User: The target is the nucleoside triphosphatase YtkD from Bacillales, or possibly one domain of it. Where does this minibinder sit on it?

Target: MTEKTFQDFYQNQVYFSTDDHPYGSDPRHVWVITRHKGDWLLTKHRSRGMEFPGGKVEAGETAEQAAVREVYEETGGIVRDIHYIGQYRVEGRKETVIKNVYFADVPEVEKKDNYHETRGPRFVQKLPGRIRGHRGYSFIMKDDVLPLSLAEVARRFPEGSAKMRGS

Starting binder: MSEEIKELVAKYFDSETSEYEQRELGESIFNLVLDEATSSEELADKLKQYYQIFLAAFDEIATLPPEERPEKAIEFLEAFIFFLKNQ

Expert: The binder's second and third helices, and the loop between them, cover a site that includes the target's F9, Y10, F139 and several arginines. All structures and effects on binding here are computed estimates, not measurements.

User: True or false: swapping the binder's T to I at position 38 weakens predicted binding.

Expert: True, and greatly. T38, in the loop, hydrogen-bonds through its backbone to the target's R135. With isoleucine there is no reliable pose, so the cause is uncertain.

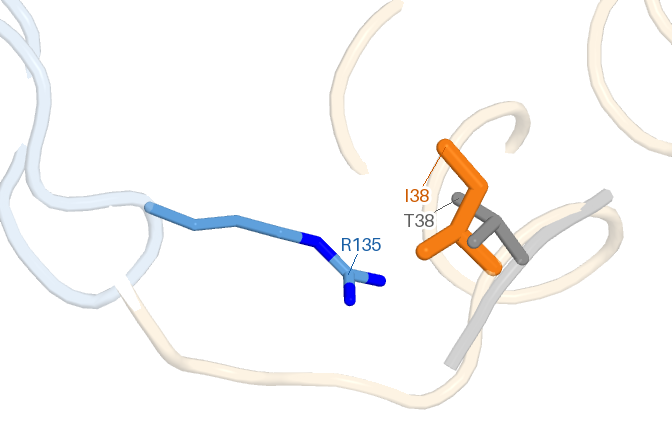
T to I at position 38 near the target's R135, with the old side chain gray, the new one orange and target residues blue. Each close-up shows one of several predicted models, with close polar atoms joined by dashes; only those that persist from model to model count as bonds in the text.

User: Does E to L at position 24 improve predicted affinity?

Expert: No, it drops. In helix 2, the glutamate grazes the target's R48, and leucine only grazes R48 and Y10. The binder's R23 also loses its bonds to the target's D8 and N12, which may explain the cost.

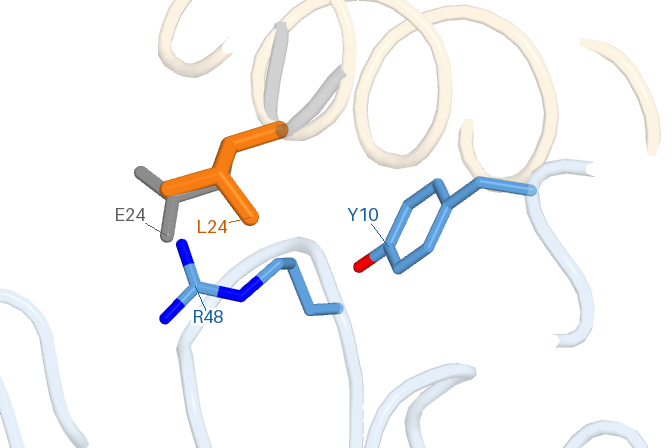
E to L at position 24, with the target's Y10 and R48.

User: Would Y to F at position 51 help or hurt?

Expert: It is predicted to hurt badly. Y51, in helix 3, rests against the target's aromatic F9, Y10 and F139. Only a hydroxyl is removed, yet the model cannot place this design with confidence.

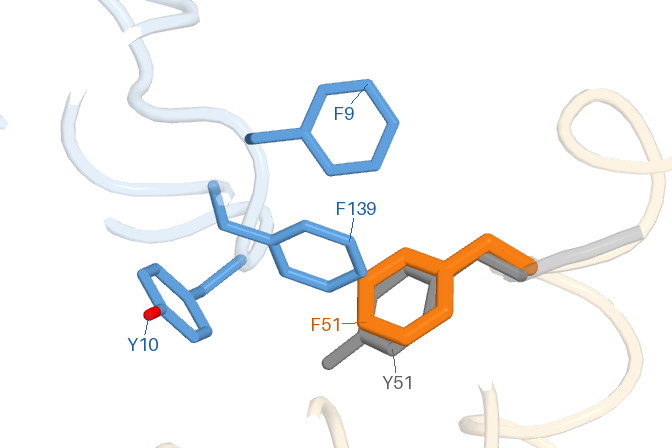
Y to F at position 51, laid onto the earlier pose, with the target's F9, Y10 and F139.

User: Is S to T at position 39 a downgrade from the best design so far?

Expert: No, it is predicted to be a lateral move. Either loop residue just brushes the target's R135, so the extra methyl probably has little to do. Serine stays.

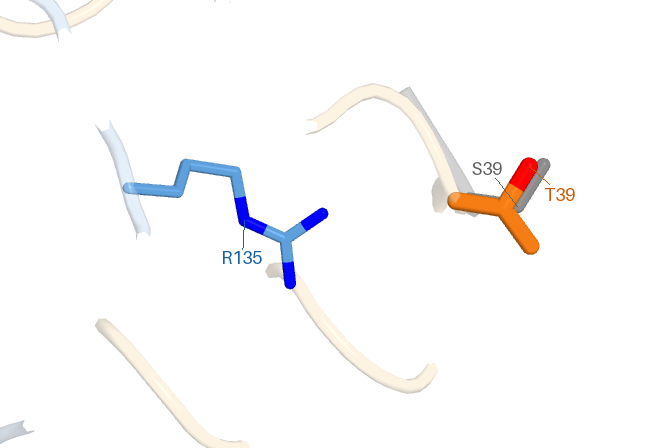
S to T at position 39, with the target's R135.

User: True or false: R to N at position 23 makes a weaker binder.

Expert: True, much weaker in the prediction. R23, in helix 2, forms a salt bridge with the target's D8, hydrogen-bonds to N12 and lies against Y10. Short, neutral asparagine keeps only the Y10 contact, suggesting that reach and charge matter. The binder's loop also loses backbone bonds to the target's G133 and R135.

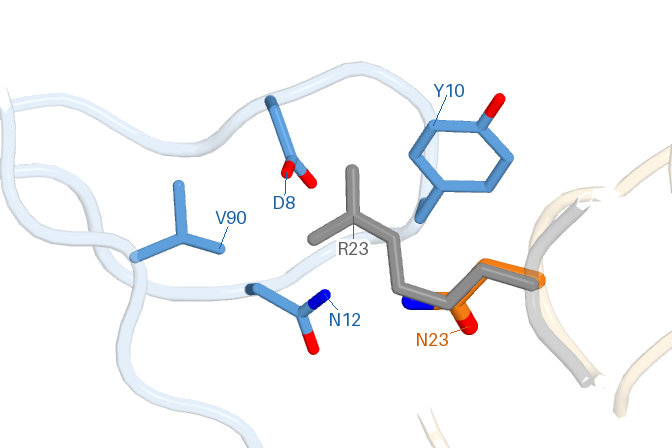
R to N at position 23, with the target's D8, Y10, N12 and V90.

User: Does K to E at position 48 improve affinity?

Expert: Yes, predicted affinity improves. The lysine, in helix 3, only leans on the target's F9. Glutamate keeps that contact and adds a hydrogen bond to Q11 and a salt bridge with R132, whose positive charge plausibly favors an acid. This becomes the best design so far.

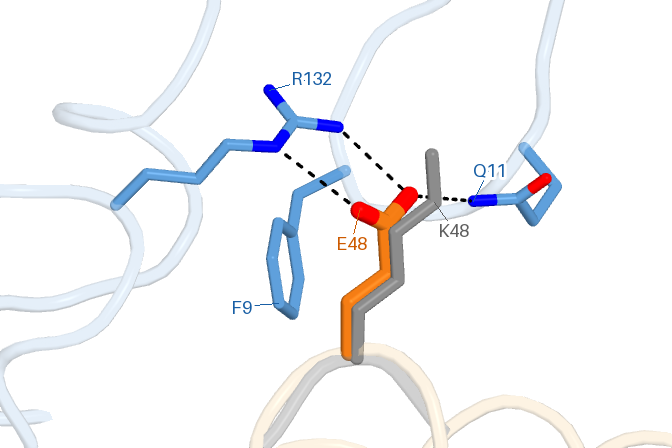
K to E at position 48, with the target's F9, Q11 and R132.

User: With E48 in place, would T to I at position 38 help or hurt?

Expert: It hurts predicted binding badly. The backbone bond to the target's R135 survives, but the binder's L34 trades packing against R135 for a backbone bond, and its R23 lets go of the target's N12. Threonine may help shape the loop, though these shifts hardly explain so large a drop.

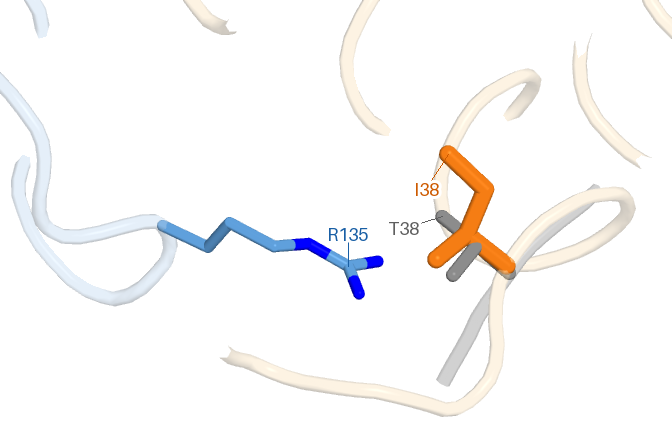
T to I at position 38, with the target's R135.

User: Should F to K at position 30 count as a downgrade?

Expert: Yes, a large predicted downgrade, with no trustworthy pose. F30, in helix 2, sits against the target's F139, and a charged, flexible lysine is presumably a poor substitute for that ring.

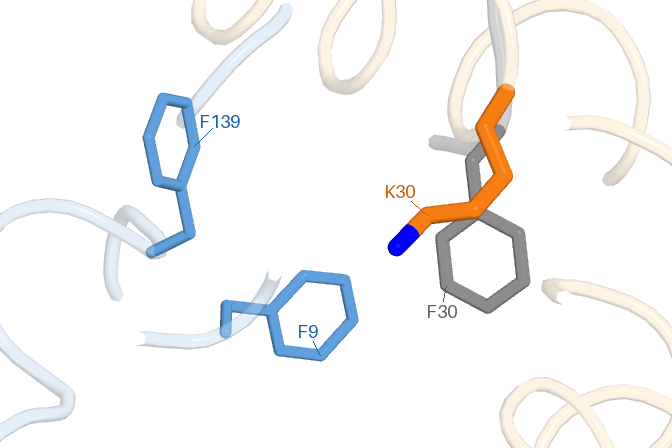
F to K at position 30, with the target's F9 and F139.

User: True or false: Q to L at position 52 weakens binding.

Expert: False, predicted binding strengthens. In helix 3, glutamine hardly reaches the target's Q11, whereas leucine settles against it. That packing seems to outweigh the lost hydrogen bond from the binder's R23 to the target's N12. The best design so far now carries E48 and L52.

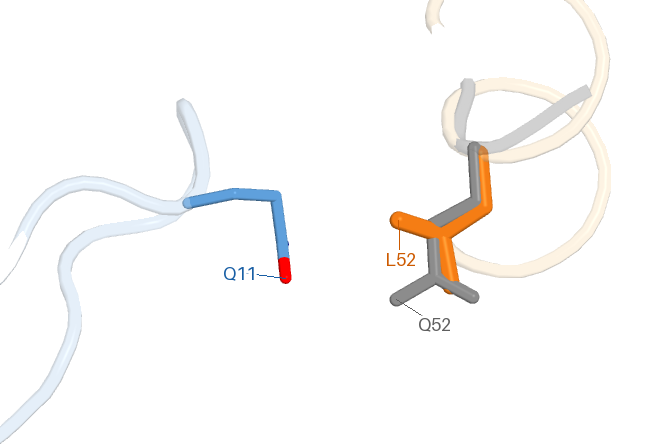
Q to L at position 52, with the target's Q11.

User: On that design, does Y to F at position 51 improve affinity?

Expert: No, predicted affinity drops. Phenylalanine still meets the target's F9, Y10 and F139, and the binder's R23 gains a backbone bond to Y10. But the binder's E27 and L55 stop packing against the target's Y10 and Q11, respectively. The hydroxyl may help position its neighbors.

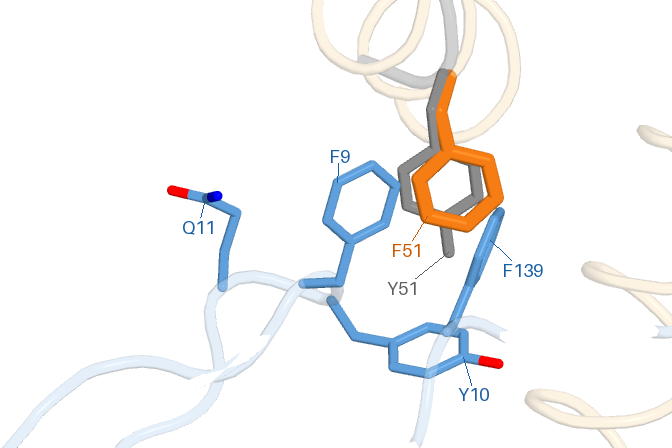
Y to F at position 51, with the target's F9, Y10, Q11 and F139.

User: Would E to P at position 48 help or hurt?

Expert: It is expected to hurt. Proline still touches the target's F9 but gives up the salt bridge with R132, and it may also strain the helix.

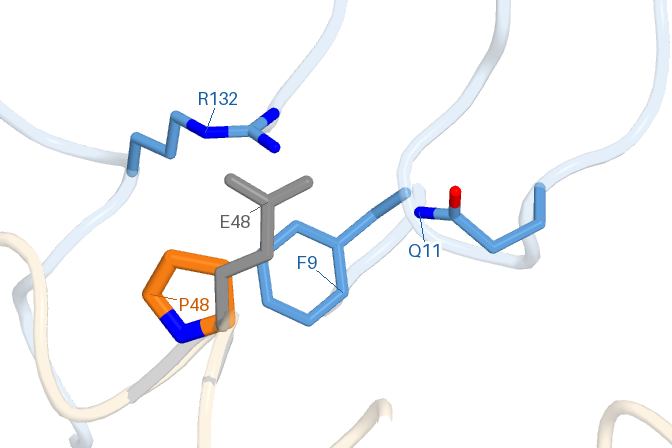
E to P at position 48, with the target's F9, Q11 and R132.

User: Is E to Q at position 48 a downgrade?

Expert: Yes, a predicted downgrade. Glutamine keeps the packing on the target's F9 and bonds to its backbone, but the salt bridge with R132 becomes a hydrogen bond. The binder's L55 also leaves the target's Q11. With length unchanged, charge appears to matter.

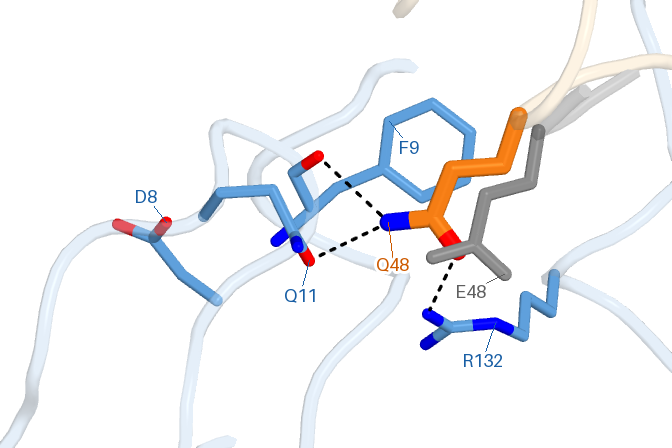
E to Q at position 48, with the target's D8, F9, Q11 and R132.

User: True or false: E to D at position 48 weakens binding.

Expert: True, the prediction is far weaker. Aspartate keeps both the target's F9 and the salt bridge with R132, while the binder's L43 loses its packing against the target's R135. The shorter side chain may pull the loop out of place, but the contacts leave the size of the loss unexplained.

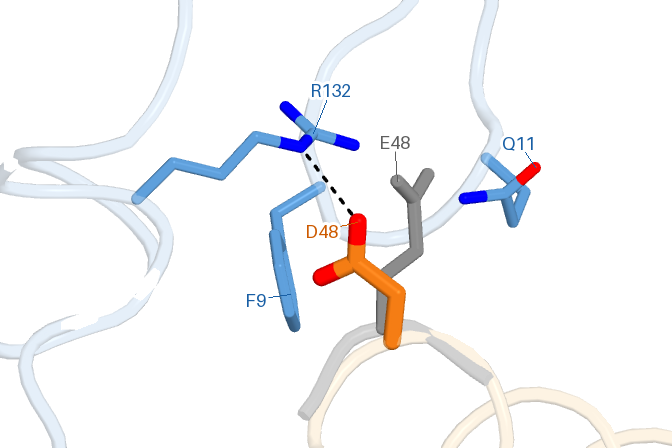
E to D at position 48, with the target's F9, Q11 and R132.

User: Does S to D at position 40 improve affinity?

Expert: No, predicted affinity falls sharply, and no dependable pose emerges. S40 bonds through its backbone to the target's R135. Aspartate could disturb the loop's shape, but that is a guess.

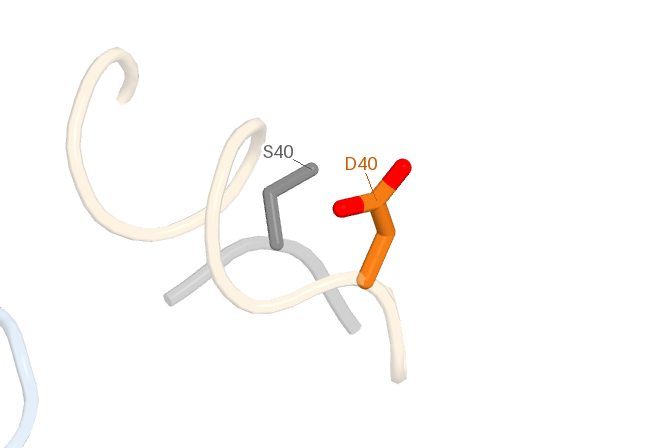
S to D at position 40, laid onto the earlier pose, with no target residue close enough to draw.

User: Would E to K at position 48 help or hurt?

Expert: It hurts greatly in the prediction, leaving the pose uncertain. Lysine replaces the partner of the target's R132 with a like charge. Still, the starting design has a pose with this same lysine, so repulsion is probably only part of the story.

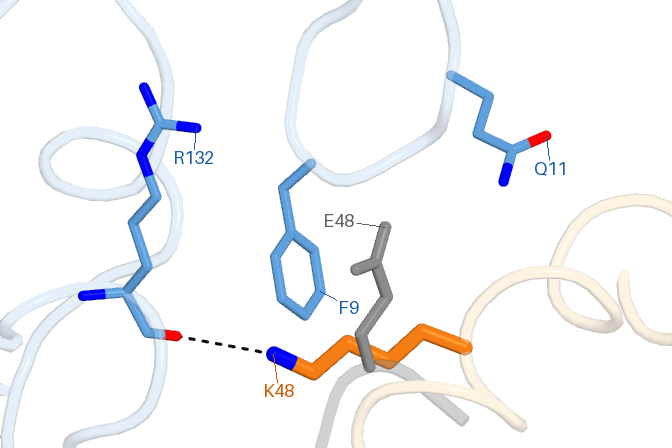
E to K at position 48, with the target's F9, Q11 and R132.

User: Is E to S at position 48 a downgrade?

Expert: Yes, a large one in the prediction, again without a credible pose. Serine presumably lacks both the reach and the charge that glutamate offers the target's F9 and R132.

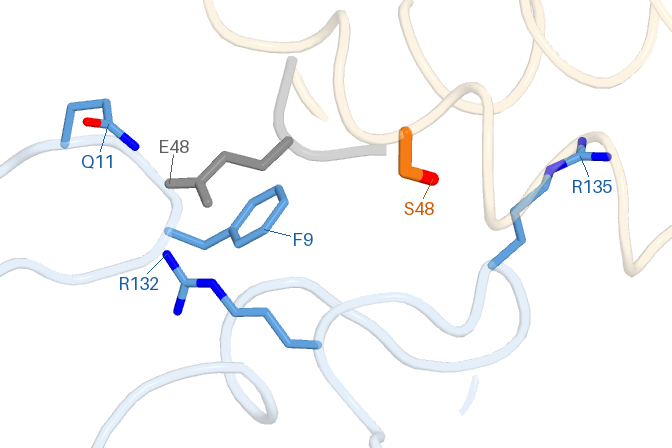
E to S at position 48, laid onto the earlier pose, with the target's F9, Q11, R132 and R135.

User: True or false: E to Q at position 27 weakens binding.

Expert: True, predicted binding weakens. E27, in helix 2, packs against the target's Y10, R48 and F139, and hydrogen-bonds to Y10 and the F139 backbone. Glutamine keeps all this and adds a bond to S138, while the binder's R23 regains the target's N12. The contacts don't explain the drop, though losing negative charge near the target's R48 might.

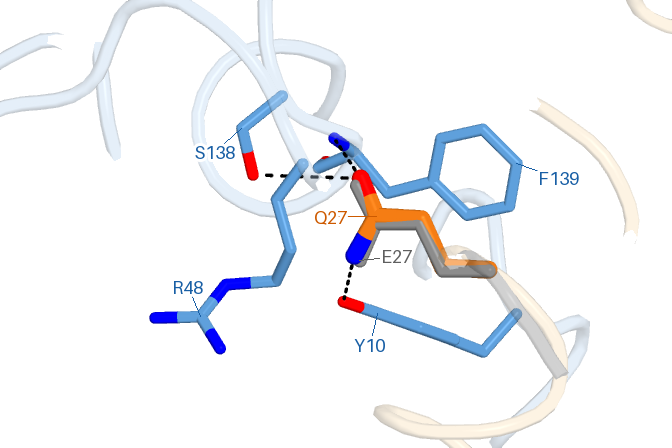
E to Q at position 27, with the target's Y10, R48, S138 and F139.

User: Which design is best overall, and what does this target want?

Expert: The best carries K to E at position 48 and Q to L at position 52. It has a confident modelled interface and is predicted to bind better than the start.

Final binder: MSEEIKELVAKYFDSETSEYEQRELGESIFNLVLDEATSSEELADKLEQYYLIFLAAFDEIATLPPEERPEKAIEFLEAFIFFLKNQ

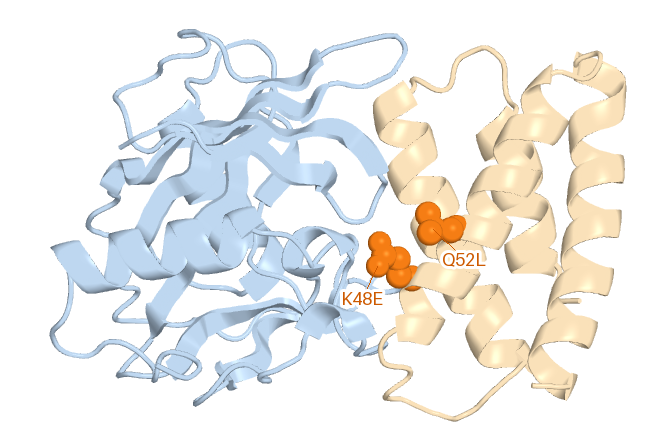
The final complex, with the target pale blue, the binder pale orange and the changed side chains as orange spheres.

The predictions favor aromatic F30 and Y51 against the target's aromatic patch, and leucine at position 52 against its Q11. They favor long, charged side chains on the binder: R23 for the target's D8, E27 near its R48, and E48 for its R132. The binder's loop holds the target's G133 and R135 largely through backbone bonds and does best keeping T38 and S40, while position 39 accepts serine or threonine. The binder's E19, Y20, N31, D35 and D59 also make contacts, but their importance is untested.

The predictions argue against neutralizing the binder's charges at positions 23, 24, 27 and 48, shortening or reversing the acid at 48, putting lysine at 30, or removing the hydroxyl at 51. Even a swap that keeps its own contacts can weaken predicted binding.